# Side-chain preferences of a minibinder against a DUF3224 protein

The target was a DUF3224 domain-containing protein from the Terrabacteria group. Its binding site comprised an exposed β-strand, neighbouring aromatic side chains and several flanking loops.

Target sequence: MQAVEGGRMQNAKGVFEFNRWEESSFSENEGAPKLTQARVSNDFHGDIKGSSDLVYVMTYLTEETGTFVGYEQVTGTLADRDGSFVLRHDGTFGDGSVRSALNVVTGSGTGALAGLSGEGEYIATHGQKQSPYSLRWRIDGKGATDS

Starting sequence of the 94-residue minibinder: MRITGRASDLQLGGPPPLIFREATVTAWDEDGHVYVEVVDEDDPDRYARIDIPDSAAVLEPGADPYRIVVTRHSSGEERQLVFERRDDEWVVIR

Here is the predicted structure of the unmutated complex.
């Protein structure tokens, strides 16, 4: 039996796909980038299993390119640990593909995911309904500090 | 106004690629919004919906095949979202 000192980094991989995408523009001016928000639900498969609720805010630099940020509450399991956590998204899209950084919001893990931290990415490409993700993660020690 | 049609190999434009191999596409206006909804034919719980506020949808008169042109009113700016009628169904071309 081996004690884990400060949590070791582990890798999670899999795919996700949306099952709900509702997008609305909230700022459109002639000659300026269109701003939208999208309310999204994803299903996760692989090392993350479960479902999520997500909001993106997007800037369209052209009709097909732009940038986005988002917050995603994932509920289910990560490597068989039950709980929930929040991913922060920061990404770009263009030419039928999307690339996003993913970061676990510190302090967002619940249940067996309390103390979760991690960072990763996903890439979505033209012609694919499912998007591969990767996340390097660990469980940090509980409540050692109070600010 | 409300129009329903089919699409194959649809990528819903603008945002990250939202891929539908076979889908039912419905466009309508309601209370000053124009909505475009795409439902996956293989999984009816999977859908995308685009909400274009402060807009109305107008069937372009005299077209053969027909086109639906969506015009947004709020800023004086006109935007077009194009559906084309083919035979007995609408097909999204943009």
């Amino acid at each position: 039996m081996q004690a884990v000192e400060g949590g070791r980094m582990q890798n999670a991989k899999g795919v996700f796909e949306f099952n709900r995408w509702e997008e609305s523009s909230f700022s459109e001016n002639e000659g300026a980038p269109k701003l939208t928000q999208a309310r999204v639900s994803n299903d996760f498969h692989g090392d993350i299993k479960g479902s999520s609720d997500l909001v993106y805010v997007m800037t369209y630099l052209t009709e097909e390119t732009g940038t986005f940020v988002g917050y995603e509450q994932v509920t289910g399991t990560l490597a068989d640990r039950d709980g929930s956590f929040v991913l922060r998204h920061d990404g770009t899209f263009g030419d039928g593909s999307v690339r996003s950084a993913l970061n676990v919001v510190t302090g967002s893990g619940t249940g067996a995911l309390a103390g979760l931290s991690g960072e990763g990415e996903y890439i979505a490409t033209h012609g694919q309904k499912q998007s591969p993700y990767s996340l390097r993660w660990r469980i940090d020690g509980k409540g050692a500090t109070d600010s | 106004m409300r129009i329903t049609g089919r699409a194959s190999d649809l990528q819903l434009g603008g945002p990250p690629p939202l891929i539908f191999r076979e889908a039912t596409v419905t466009a309508w206006d309601e209370d000053g919004h124009v909505y475009v909804e795409v439902v996956d034919e293989d999984d009816p719980d999977r859908y995308a919906r685009i909400d274009i506020p402060d807009s109305a949808a107008v069937l372009e008169p005299g077209a053969d095949p027909y086109r639906i042109v969506v015009t947004r009113h709020s800023s004086g700016e006109e935007r077009q979202l194009v559906f084309e009628r083919r035979d007995d169904e609408w097909v999204v071309i943009r």

In the starting complex, the binder's fourth strand paired with target residues Asn19 to Glu23, while a proline-rich binder loop lay over the target's Phe18, Trp21 and Val98. Each candidate carried one replacement in the working design, the best sequence up to that point. All structures and effects on binding were computed predictions, and none was measured.

## The flanking loops and the end of the paired strand

The candidate with asparagine in place of Ser75, modelled with the target, appeared to be a stronger binder. Serine had made no lasting contact from this binder loop, whereas asparagine hydrogen-bonded to the backbone of target Leu61. Binder Ser74 and Glu77 also engaged target Glu63, and strand pairing extended to target Ser25. The longer amide may have anchored this flank, and the candidate became the working design.

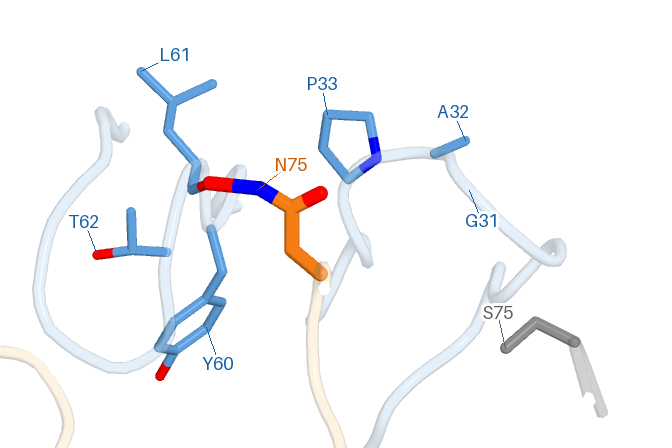
Asparagine (orange) in place of Ser75 (gray, old binder overlaid on the new pose), near target Tyr60, Leu61 and Thr62 (blue). These views use one predicted model apiece and draw its polar contacts as dashes; a bond that most other predictions lack is treated as absent in the text.

Phenylalanine in place of Ile19 was predicted to make a stronger binder than the working design, and was carried forward. Both side chains rested against target Gly127, and binder Asp51 lost a hydrogen bond to target Ser24, so the contacts did not explain the gain.

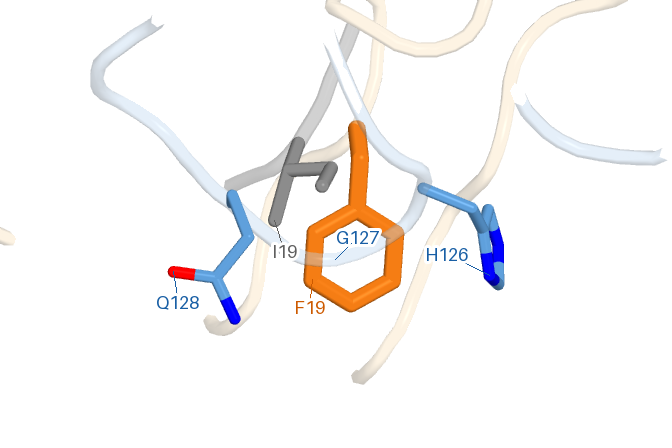
Phenylalanine in place of Ile19, beside target His126, Gly127 and Gln128.

With alanine in place of Pro53, predicted engagement with the target faded. Proline had leaned on target Glu28, a contact alanine did not maintain. Binder Asp54 now approached that like-charged glutamate, and binder Asn75 lost its backbone hydrogen bond, made to target Tyr60 in the working design. Proline may have held this region in a way that a new salt bridge, from binder Arg72 to target Glu63, could not replace.

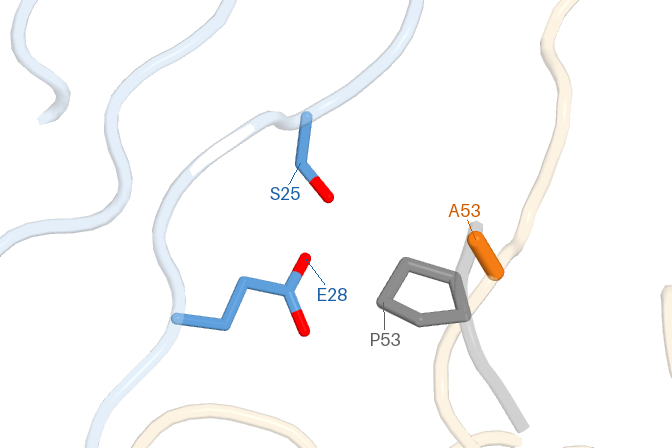
Alanine in place of Pro53, near target Ser25 and Glu28.

Relative to the working design, serine in place of Asn75 was predicted to bind worse. The reversion gave up the hydrogen bond to target Tyr60 and the packing against Thr62, leaving a glancing contact with Glu30. Binder Ser74 also lost its bond to target Glu63. Serine was probably too short to secure this flank.

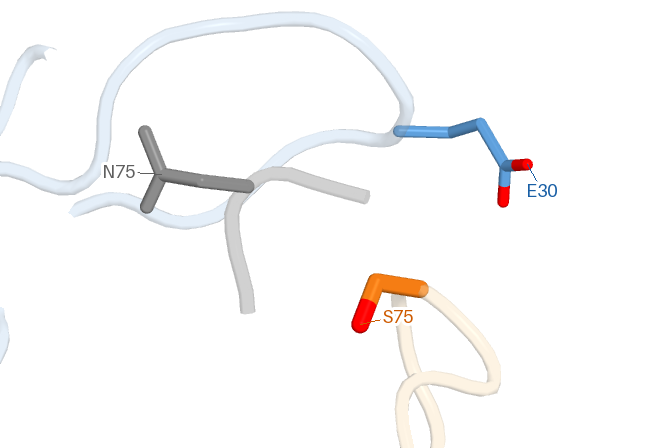
Serine in place of Asn75, with the old binder overlaid on the new pose, near target Glu30.

Asparagine in place of Phe19 was expected to leave affinity intact, and phenylalanine stayed. The amide only grazed target His126 and Gly127, so the ring's packing against Gly127 seemed dispensable. The earlier gain may have owed more to removing β-branched isoleucine from the loop than to adding an aromatic ring.

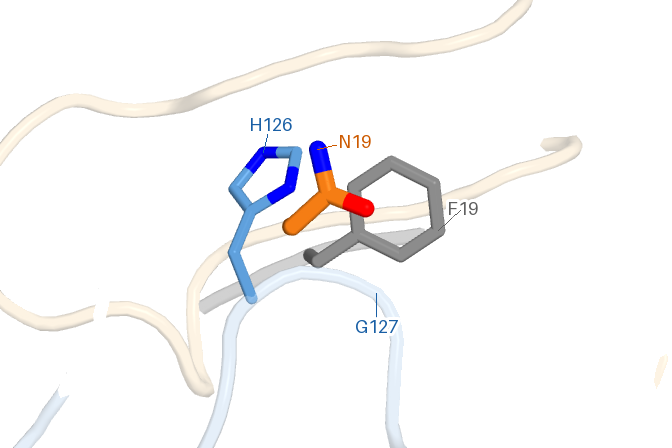
Asparagine in place of Phe19, beside target His126 and Gly127.

With phenylalanine in place of Asp51, computed affinity stood below that of the working design. Backbone pairing with target Glu23 and packing against Ser24 both persisted, so no lost contact accounted for the decline. A large hydrophobic ring may have been poorly suited to these polar neighbours.

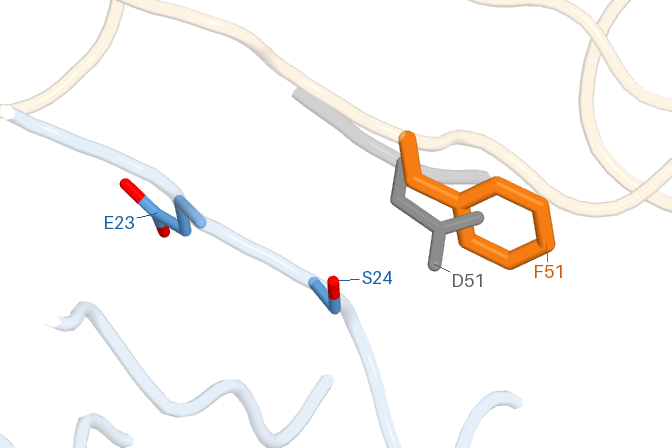
Phenylalanine in place of Asp51, opposite target Glu23 and Ser24.

Modelled in the complex, the candidate with glutamine in place of Asn75 seemed no different as a binder, and was not adopted. Glutamine preserved both the hydrogen bond to the backbone of target Tyr60 and the packing against Thr62. The amide apparently mattered more than its exact reach.

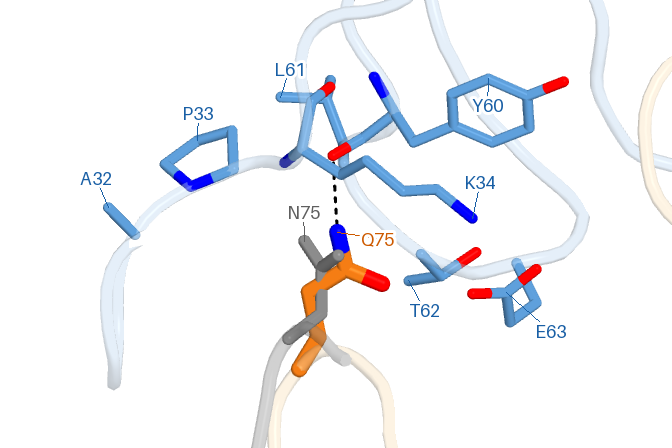
Glutamine in place of Asn75, among target Ala32 to Lys34 and Tyr60 to Glu63.

## The paired strand and the aromatic patch

Serine in place of Arg46 gave an equally effective binder in the prediction, and arginine was retained. Arginine had hydrogen-bonded to the backbone of target Phe18 and lain against Phe18, Asn19 and Lys129, whereas serine touched only Asn19. The lost contacts were perhaps of little net value beside a positively charged lysine, or were offset by new bonds to target Ser24 and Glu63.

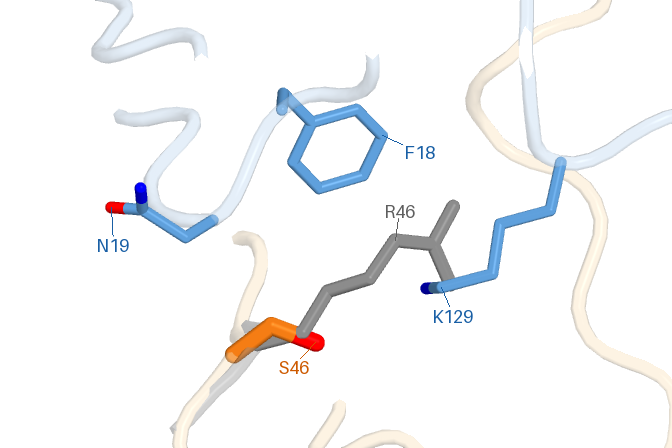
Serine in place of Arg46, near target Phe18, Asn19 and Lys129.

Modelled engagement weakened with phenylalanine in place of Leu18. Either residue packed from the binder loop against the target's Phe18 and Trp21. With the partners unchanged, shape was a possible cause, as the rigid ring may have fitted these aromatics less well than leucine.

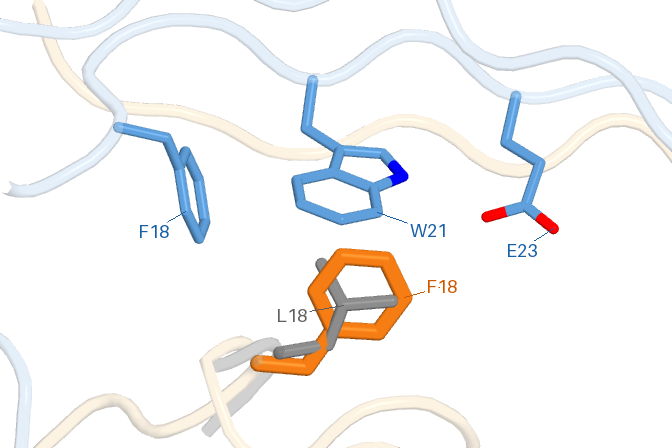
Phenylalanine in place of binder Leu18, near target Phe18, Trp21 and Glu23.

The candidate with glycine in place of Ala48 was predicted to bind far worse than the working design. Both residues merely brushed target Trp21, and the contacts offered no explanation for so large a drop. Glycine's flexibility and missing methyl group may have destabilised the binder strand between Tyr47 and Arg49, both of which paired with the target backbone.

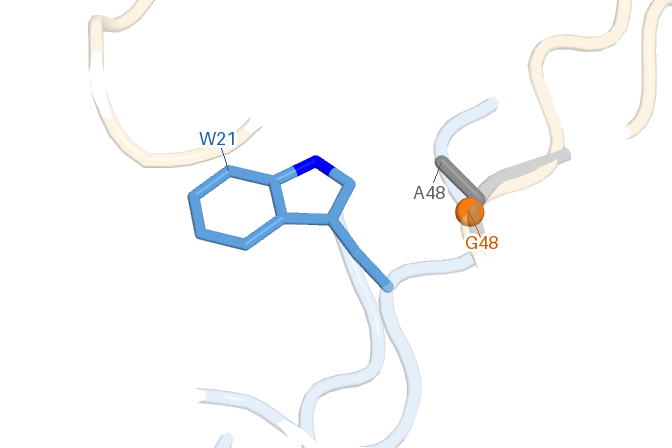
Glycine in place of Ala48, near target Trp21.

Tyrosine in place of Arg46 was expected to lower affinity. It still lay against target Asn19 and Lys129, but target Phe18 lost contact with both this position and binder Phe20. Gains elsewhere, including a salt bridge from binder Asp45 to target Arg20, did not compensate. Since serine had been tolerated, disturbance by the bulky ring was a likelier cause than the absence of arginine.

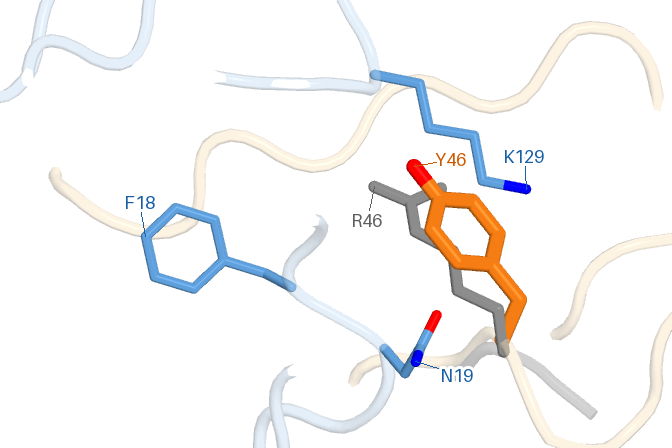
Tyrosine in place of Arg46, near target Phe18, Asn19 and Lys129.

With phenylalanine in place of Tyr47, predicted affinity stood level with that of the working design, which kept tyrosine. The hydrogen bond to target Glu22 disappeared, while backbone pairing with Asn19 and Trp21 and packing against Arg20 and Glu22 survived. The hydroxyl therefore seemed to contribute little.

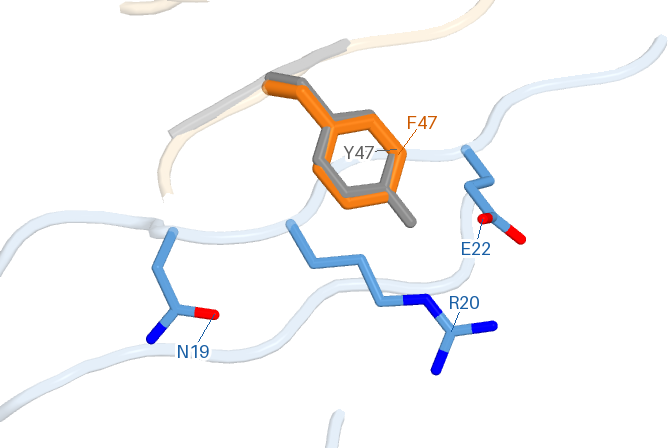
Phenylalanine in place of Tyr47, opposite target Asn19, Arg20 and Glu22.

The candidate with serine in place of Asp51 appeared to be a stronger binder when modelled, and became the working design. Serine kept the backbone bond to target Glu23 but no longer packed against Ser24, and binder Arg72 gained a salt bridge to target Glu63. Removing a negative charge beside an acidic target strand may have helped. Phenylalanine had also removed that charge, so small size or polarity probably mattered too.

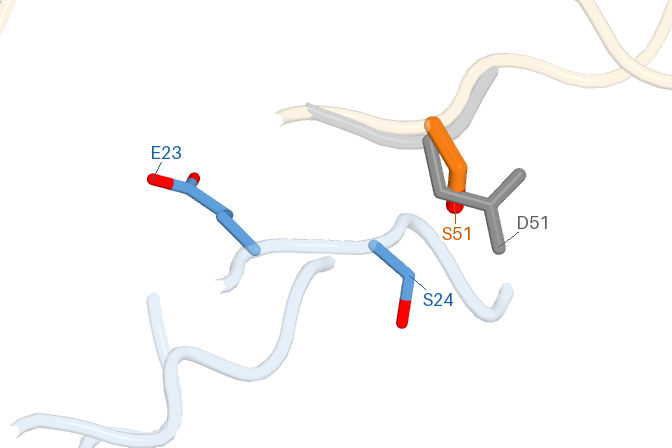
Serine in place of Asp51, opposite target Glu23 and Ser24.

## Polar contacts and the proline-rich loop

With aspartate in place of Asn75, computed engagement diminished. The hydrogen bond to target Tyr60 and the packing against Thr62 gave way to marginal contacts with Gly31, Ala32 and Leu61. Aspartate resembles asparagine in size but cannot donate a side-chain hydrogen bond to a backbone carbonyl, and its charge was probably unwelcome near target Glu63.

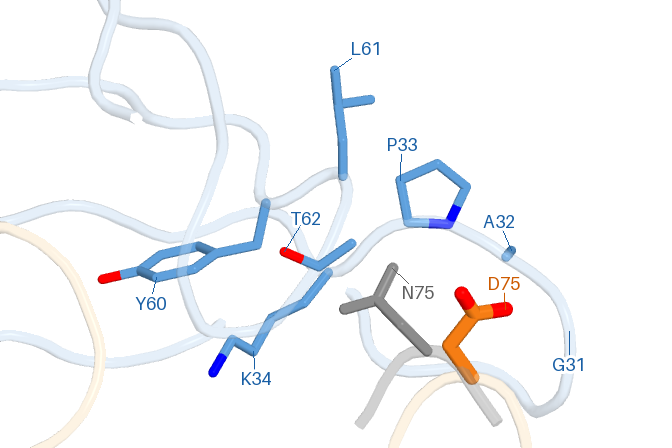
Aspartate in place of Asn75, among target Gly31 to Lys34 and Tyr60 to Thr62.

Compared with the working design, tyrosine in place of Arg49 was predicted to bind less well. Backbone pairing with target Trp21 and Glu23 held, but the salt bridge to Glu22 was reduced to simple packing. This suggested that the acidic strand favored a positively charged partner here.

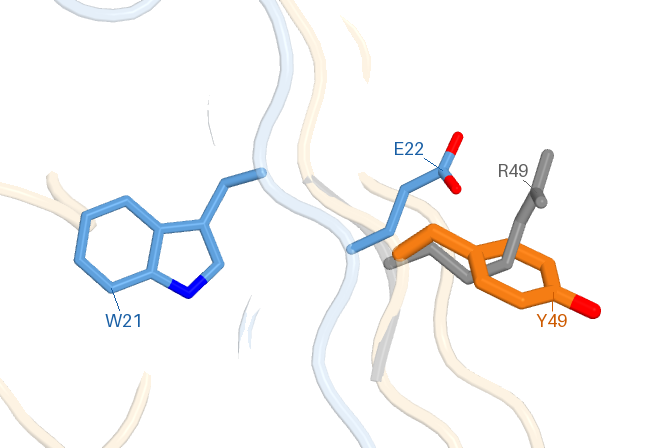
Tyrosine in place of Arg49, opposite target Trp21 and Glu22.

Glycine in place of Pro16 was expected to reduce affinity. Proline had nestled among target Phe93, Gly96, Ser97, Val98 and His126, whereas glycine only skimmed Trp21 and Val98. Binder Gln11 and Pro15 found new contacts, but Pro17 and Phe19 parted from target Val98 and His126, respectively. The proline ring probably both filled this surface and stiffened the loop.

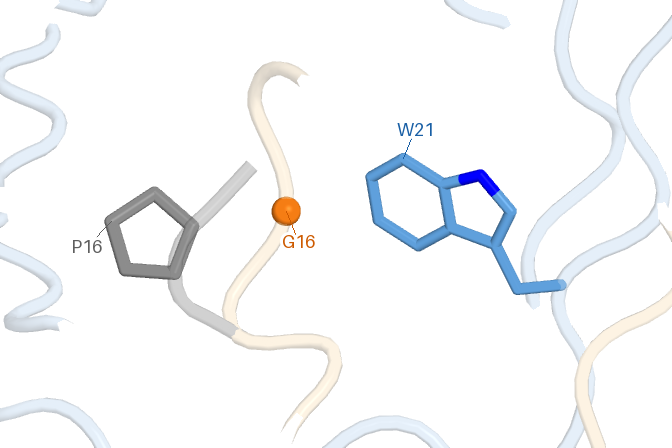
Glycine in place of Pro16, with the old binder overlaid on the new pose, near target Trp21.

## The interface as a whole

The best design of the series carried phenylalanine in place of Ile19, serine in place of Asp51 and asparagine in place of Ser75. It ranked far above the starting design, and its interface was predicted with confidence.

Final sequence: MRITGRASDLQLGGPPPLFFREATVTAWDEDGHVYVEVVDEDDPDRYARISIPDSAAVLEPGADPYRIVVTRHSNGEERQLVFERRDDEWVVIR

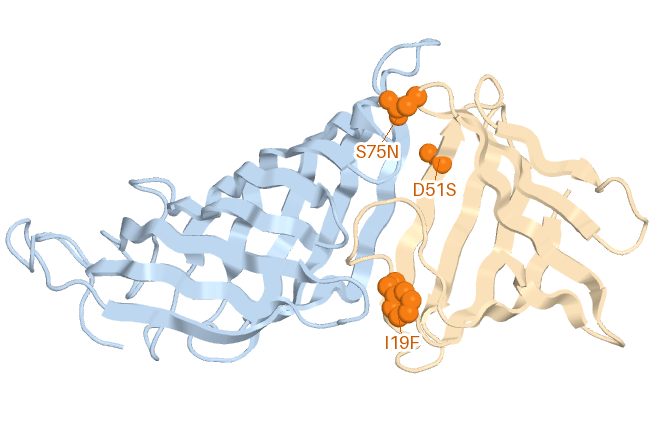
The final complex, with the target pale blue, the binder pale orange and the side chains that differ from the start as orange spheres.

The predictions favored a binder that paired with the target's exposed strand through the backbone of positions 47, 49 and 51. Along this binder strand they favored alanine over glycine at 48, arginine at 49 facing target Glu22, a small neutral polar residue at 51 and proline at 53, while either tyrosine or phenylalanine served at 47. In the binder loops they favored proline at 16, leucine at 18 against the target's aromatics, phenylalanine or asparagine over isoleucine at 19, and an amide at 75 able to reach the target backbone.

The replacement most to be avoided was glycine at 48, despite that position's minimal contact with the target. The predictions also disfavored glycine at 16, alanine at 53, serine or aspartate at 75, and the aromatic rings tried at 18, 46, 49 and 51.